An arginine on one helix of this NlpC/P60 domain-containing protein from Eubacteriales stands out among small alanine and serine neighbours. A 79-residue minibinder starts out lying across that helix.

Target: MKYLKSKLFTSLFATLLILSFCMAKPAQVHASNADSAKMARWMSICSSMADNIEKKHFVYSNGGTARTYNSAVKRSRRSNCALYVSWCLQKYGALGSGQTFYIRRGSSSIRKNFGHWKKKKVQVIRVNKRASRVNLKKGDVVLWSGLGHTNIYAGKNSSGERLWFDAGKAATYGHHSGSRFNNIGKKTQGYLNSKTVSYIIRIKGL

Starting binder: SDDDDDEKRNDRAPALLDKLAKMTDKQIEELFQKFFEKHPDAKKEVMKELEKFRKKNPDPDDAQAFFIGQTAKAIVKNE

The predicted pose of the binder on its target:
């Protein structure tokens, strides 16, 4: 009995300690598990979409593209930074099926695309500041002024470097149209810290 | 078809996380406890990945979201 109780106590205690650490919420953890599941879902959508684009051998293109991932995977297998973000937002439910946006157009075109957004699900924030001066929240969609680029903020690593979900190009590479993505998935991109953020699209309730 | 099956597999973790987002903390805790008791190897892998994540990501709320995300992926993998 003593040996059996000791073995059961050790195994149960280790299990409870693991759950207690993450589930009992130390004083510094403020989100409920359900709220954390919402953030985990958004991050999982962003990760899975990037994986799908890579595994299905999509090529980077601004033309010959489709308005949904499902159509693109069956036909063109072409995407870009804005379509990647659009398809993630469609999967989350912040854009309707087939709703997309383009980031190289003038401000009126950006506002027109924002008119299709479910305003109960997102906040659109005009920023126009250097990224180093902007307090980003994990999950923010960022539109970059002058770069023709958009991506999704994924938080910081332990070194304080910002992580991004991206499906595009690094500014220094010449492999854009008609090539595979040279900047897909979750990565640091330190050069972005000196660039200007034009808009943040923030999902409510994260 | 293979394309339809791939898409269903890729959507399983986000779909489970959508269900978890509608549950109470106690329901999520009980679900994870039952899963880890049944799958101790998955528990080891999730805790290993959580430790690596926390070294690079000091925000405790981010660690909780990562833990829940990784556990959902493990559940889907073991279905």
């Amino acid at each position: 009995m003593k040996y059996l109780k000791s073995k059961l106590f050790t195994s149960l205690f280790a299990t409870l300690l693991i759950l207690s650490f993450c589930m009992a919420k130390p004083a510094q953890v403020h989100a409920s598990n359900a709220d954390s599941a919402k953030m985990a879902r958004w991050m999982s959508i962003c990760s899975s979409m990037a994986d799908n684009i890579e595994k299905k051998h999509f090529v980077y293109s601004n033309g010959g593209t489709a308005r949904t991932y499902n159509s693109a995977v069956k036909r063109s297998r072409r995407s870009n930074c804005a379509l990647y973000v659009s398809w993630c937002l469609q999967k989350y439910g912040a854009l309707g099926s087939g709703q997309t946006f383009y980031i190289r157009r003038g401000s009126s075109s950006i506002r027109k695309n924002f008119g299709h957004w479910k305003k109960k699900k997102v906040q659109v924030i005009r920023v126009n500041k250097r990224a180093s001066r902007v307090n980003l929240k994990k999950g923010d969609v960022v539109l970059w002024s002058g770069l023709g680029h958009t991506n999704i903020y994924a938080g910081k690593n332990s070194s304080g470097e910002r992580l991004w979900f991206d499906a595009g190009k690094a500014a220094t590479y010449g492999h854009h149209s008609g090539s595979r993505f040279n900047n897909i998935g979750k990565k640091t991109q330190g050069y972005l810290n000196s660039k200007t953020v034009s808009y943040i699209i923030r999902i409510k309730g994260l | 078809s293979d394309d339809d099956d791939d898409e269903k597999r890729n959507d399983r973790a986000p779909a489970l996380l959508d269900k978890l987002a509608k549950m109470t903390d106690k329901q999520i805790e009980e679900l994870f406890q039952k899963f880890f008791e049944k799958h101790p190897d998955a528990k080891k892998e999730v805790m290993k990945e959580l430790e690596k994540f926390r070294k690079k990501n000091p925000d405790p709320d981010d660690a909780q979201a990562f833990f829940i995300g990784q556990t959902a992926k493990a559940i889907v993998k073991n279905e």

The arginine is target R41, initially paired with binder D18. Every structure and outcome here is computed, not measured. Each step makes substitutions in the best design so far and is compared with it.

Step 1 is E29Y written as E29->Y + P58->S. Binder E29 grazes target N33, and binder P58 rests on target S158. True or false: this costs some predicted binding.

Prediction: true, so the starting design stays. Y29 packs against target T15 and L19, but S58 has no steady contact. Losing the proline's packing and rigidity may outweigh the tyrosine's gain.

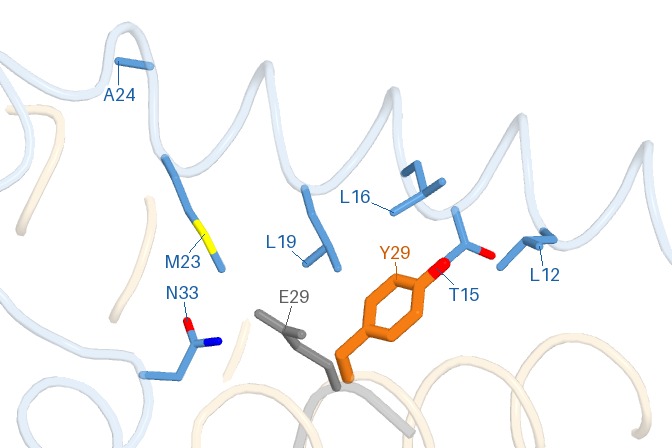
E29->Y near target T15, L19 and N33, with the old side chain gray, the new one orange and the target's residues blue. Only one of the repeated predictions is pictured each time, with dashes for its possible hydrogen bonds; the description keeps to bonds found in a majority of the models.

Step 2 is Q33->I + N57->S. Binder Q33 has no steady contact, while N57 skims the target around K156 and S158. Up, down or flat for modelled binding?

Prediction: about flat, and neither substitution is kept. The pose shifts, but both new side chains touch the target only lightly, so probably little is at stake.

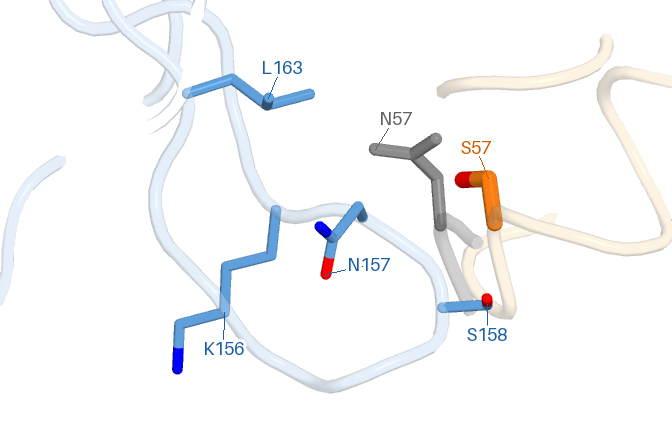
N57->S beside target K156, N157, S158 and L163.

Step 3 is L20->W + I28->V. Binder L20 brushes target A34 and A37, and binder I28 packs on target N33. Which way does predicted affinity move?

Prediction: downward, so the pair is dropped. The bulky tryptophan adds no real packing, and valine still meets target N33. Binder D61, D62 and Q64 lose contacts, suggesting an indirect disturbance of the fourth helix.

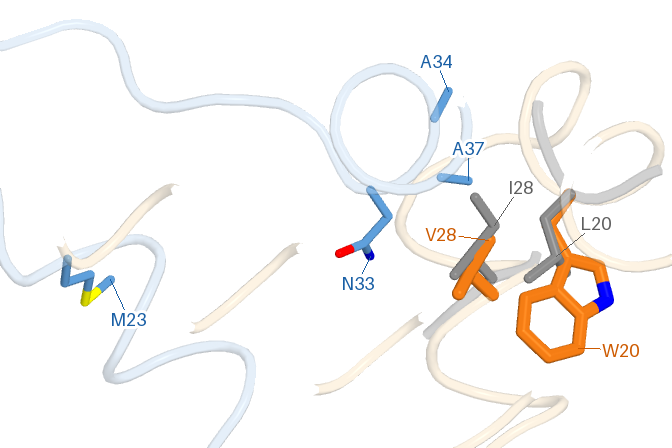
L20->W + I28->V with target N33, A34 and A37.

Step 4 is A21->E + P60->H. Binder A21 sits against target A37 and K38, while binder P60 grazes target Q28 and V29. True or false: modelled binding suffers.

Prediction: true, and both are discarded. E21 forms a salt bridge with target R41, and H60 hydrogen-bonds to target M23 and H30. The pose shifts, but these promising contacts do not explain the decline.

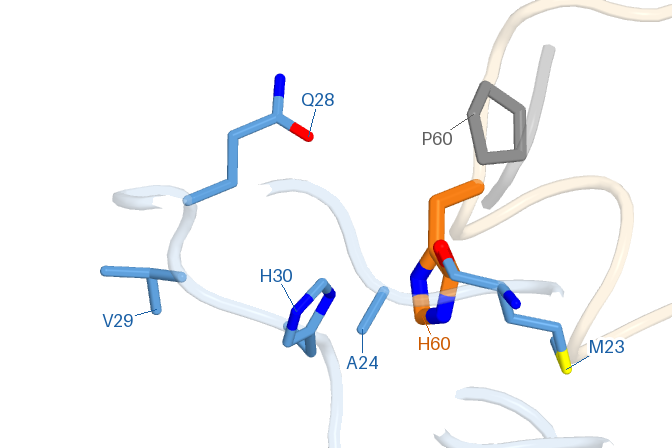
P60->H among target M23, Q28, V29 and H30.

Step 5 is A13->F + E29->A. The old residues lightly touch target S44 and N33, respectively. Is predicted binding up, down or flat?

Prediction: far down, so nothing is kept. The model finds no reliable placement for the binder. Phenylalanine may crowd the target helix, though the alanine could also contribute.

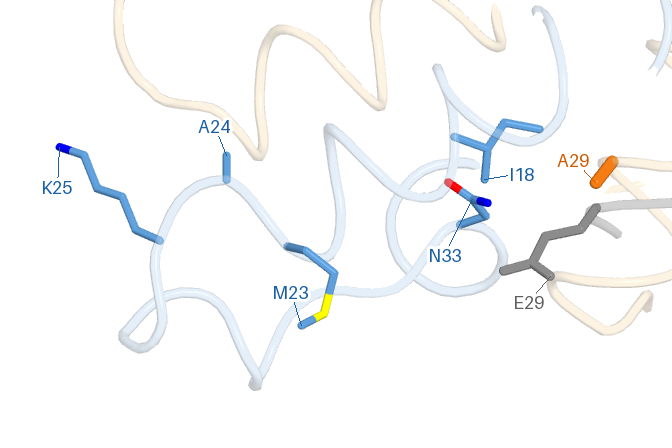
E29->A near target M23, K25 and N33.

Step 6 is L20->I + F32->Y. Binder L20 skims target A34 and A37, and binder F32 has no lasting target contact. Where does computed affinity go?

Prediction: downward, leaving the starting design in place. I20 packs on target A37 and Y32 stays out of contact, but the pose moves and binder K55, D61 and D62 lose interactions. The substitutions may upset the binder's own packing.

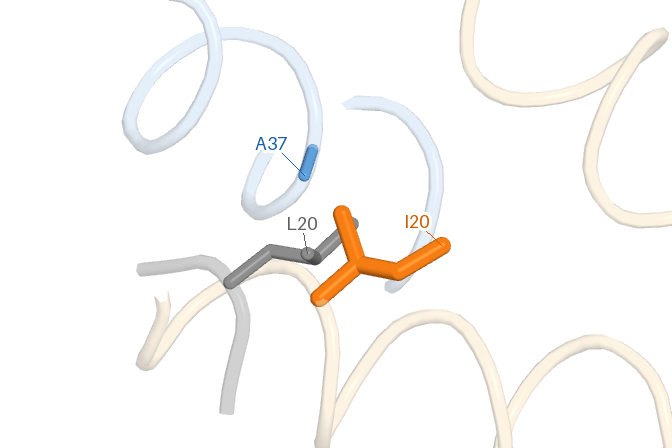
L20->I next to target A37.

Step 7 is D3->W + I28->N. Binder D3 just reaches target K56, and binder I28 leans on target N33. True or false: predicted binding weakens.

Prediction: true, by a wide margin, and the pair is rejected. No dependable pose emerges. Position 28 may need a full-sized hydrophobic side chain, which would fit step 3, but neither step isolates it.

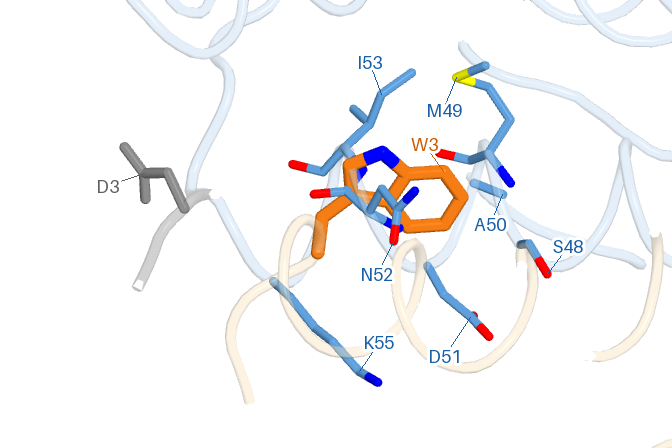
D3->W overlaid on the earlier pose, near target N52, I53 and K55.

Step 8 is D4->E + D11->W + A65->S. Binder D4 has no steady contact, D11 forms a salt bridge with target K91, and binder A65 packs on target S36 and M39. Up, down or flat in the model?

Prediction: up, making this the best design so far. W11 lies against target S48, M49, Y69 and K91, while S65 hydrogen-bonds to the backbone of target S36 and A40. E4 remains unengaged. Broad ring packing and a small, well-placed hydroxyl could each help.

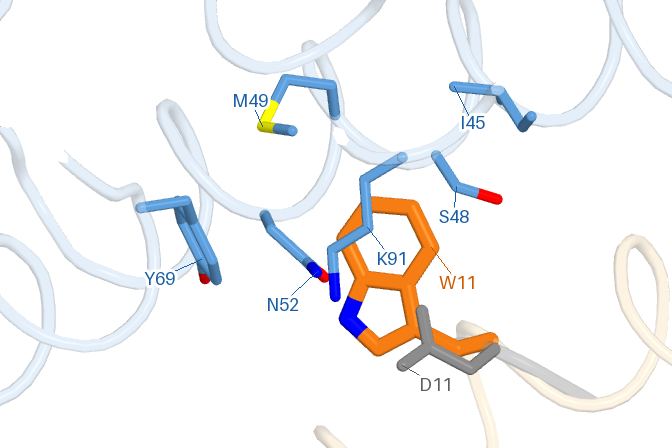
D11->W among target S48, M49, Y69 and K91.

Step 9 is D3->S + E29->T. Binder D3 now makes a salt bridge and a backbone hydrogen bond with target K56, while binder E29 grazes target L19, M23 and N33. Which way does expected affinity move?

Prediction: essentially nowhere, so step 8 stands. S3 hydrogen-bonds to target K56, perhaps compensating for the lost charge pair, and T29 remains peripheral.

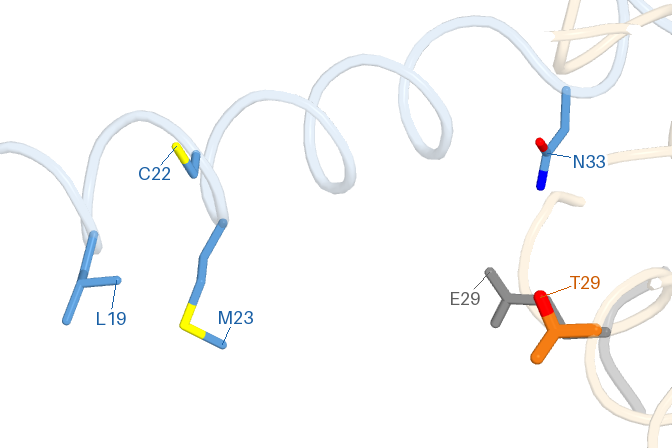
E29->T near target L19, M23 and N33.

Step 10 is P14->F + D18->E. Binder P14 packs on target S44 and I45, and binder D18 pairs with target R41. True or false: some predicted binding is lost.

Prediction: false; it improves, and both are carried forward. F14 keeps that packing and adds a backbone hydrogen bond to target R41. E18 rests on the arginine without a salt bridge in this shifted pose. Replacing proline may regularize the binder helix while supplying a larger nonpolar surface.

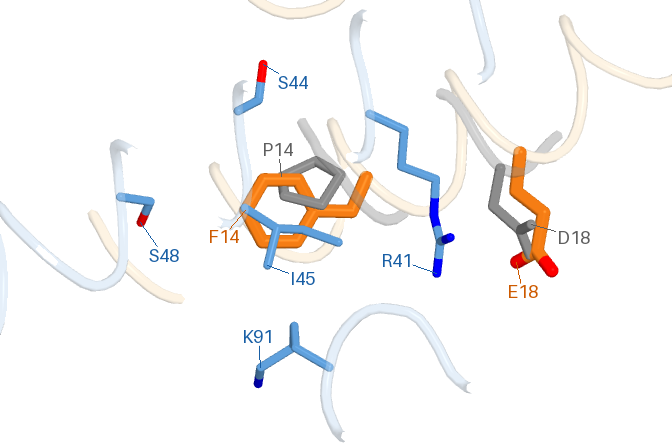
P14->F + D18->E facing target R41, S44 and I45.

Step 11 is F14->H + L17->Y. Binder F14 covers target S44 and I45, and binder L17 packs on target A37, A40 and R41. Is modelled binding up, down or flat?

Prediction: sharply down, so step 10 stands. The binder has no convincing pose. Both substitutions bring polar groups into close packing, where they may find no partners.

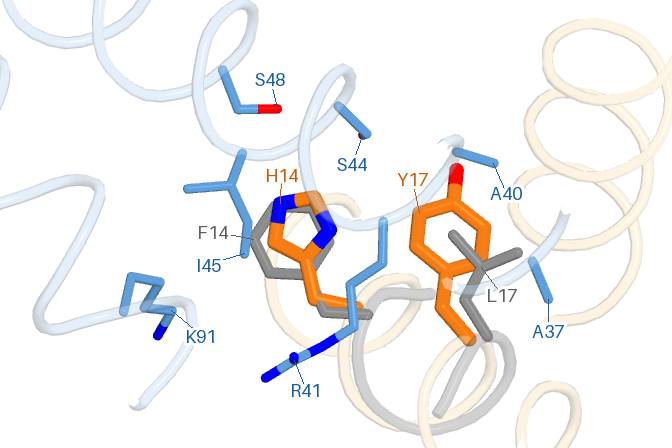
F14->H + L17->Y along target A37, A40, R41, S44 and I45.

Step 12 is D6->E + A21->G. Binder D6 makes no steady contact, and binder A21 packs on target K38. Where does predicted affinity head?

Prediction: upward, giving a new best design so far. E6 forms a salt bridge with target K55, plausibly thanks to its longer reach. G21 only brushes target A34, A37 and K38, and may let the helices settle together.

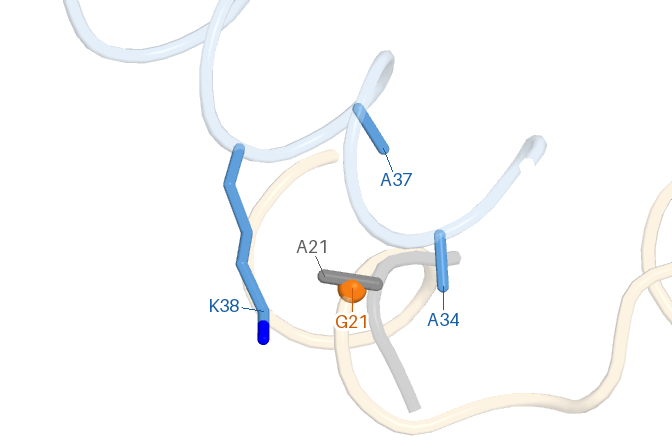
A21->G opposite target A34, A37 and K38.

Step 13 is E7->M + L17->V + E51->H. Binder E7 hydrogen-bonds to target N52 and Y69 and pairs with target K56. Binder L17 packs on target A37, A40 and R41, while binder E51 has no steady contact. True or false: computed binding falls.

Prediction: true, steeply, and all are dropped. The model cannot place the binder with confidence. Methionine cannot reproduce the glutamate's polar bonds, and valine may fit leucine's space poorly.

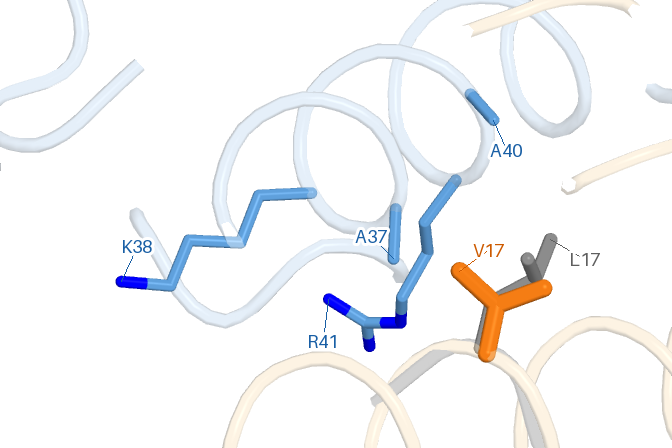
L17->V overlaid on the earlier pose, beside target A37, A40 and R41.

Step 14 is F14->Y + E18->L. Binder F14 now spans target S44, I45, S48 and K91, and binder E18 has a salt bridge with target R41. Up, down or flat for expected binding?

Prediction: far down, so step 12 stands. No trustworthy pose results. Leucine cannot balance the arginine's charge, and tyrosine's hydroxyl may not fit; either could be responsible.

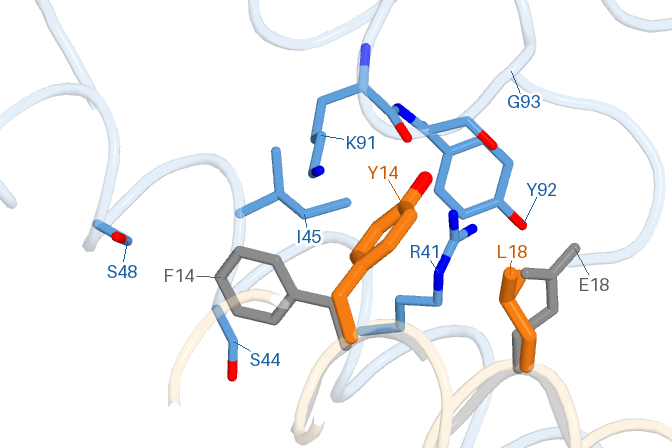
F14->Y + E18->L overlaid on the earlier pose, near target R41, I45 and K91.

Step 15 is E7->Q + E51->R. Binder E7 engages target N52, K56 and Y69, while binder E51 has no steady partner. Which direction does modelled affinity take?

Prediction: downward, and neither is kept. Q7 only grazes target N52 and Y69, and R51 finds no partner. Together with step 13, this suggests the charge at position 7 matters, although position 51 changes both times.

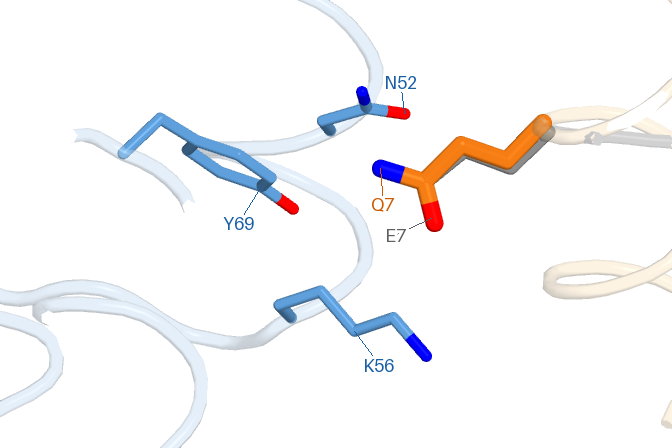
E7->Q with target N52, K56 and Y69.

The best design overall comes from step 12 and carries D4->E + D6->E + D11->W + P14->F + D18->E + A21->G + A65->S. Its modelled interface is confident, and it is predicted to bind far better than the start.

Final binder: SDDEDEEKRNWRAFALLEKLGKMTDKQIEELFQKFFEKHPDAKKEVMKELEKFRKKNPDPDDAQSFFIGQTAKAIVKNE

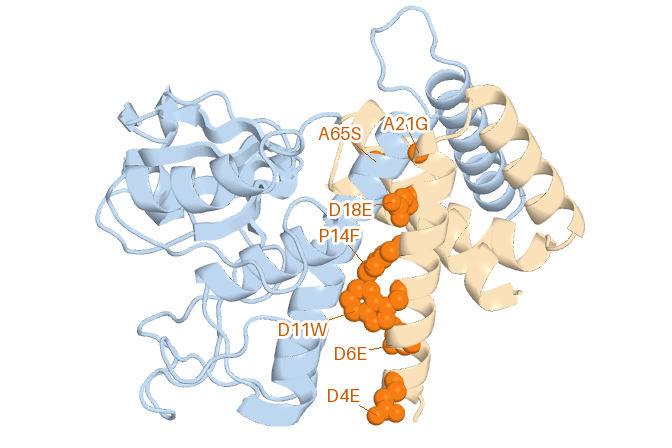
The final complex, with the target pale blue, the binder pale orange and side chains that differ from the start as orange spheres.

The predictions favor a first binder helix that combines nonpolar packing with acidic side chains. W11 rests on target K91, F14 covers target S44, I45 and S48, and L17 fits against target A37, A40 and R41. Glutamates at binder positions 6, 7 and 18 meet target K55, K56 and R41, respectively.

Elsewhere, the models favor a small residue at binder position 21, isoleucine at 28 against target N33, and serine at 65 against the target helix backbone. Binder D25, D61 and Q64 keep their hydrogen bonds along target A31 to S36, and binder D62 pairs with target K138.

Since substitutions always come in groups, the cautions are inferences. The predictions argue against polar rings at binder position 14, replacing L17, L20 or I28, and removing the charge from E7 or E18.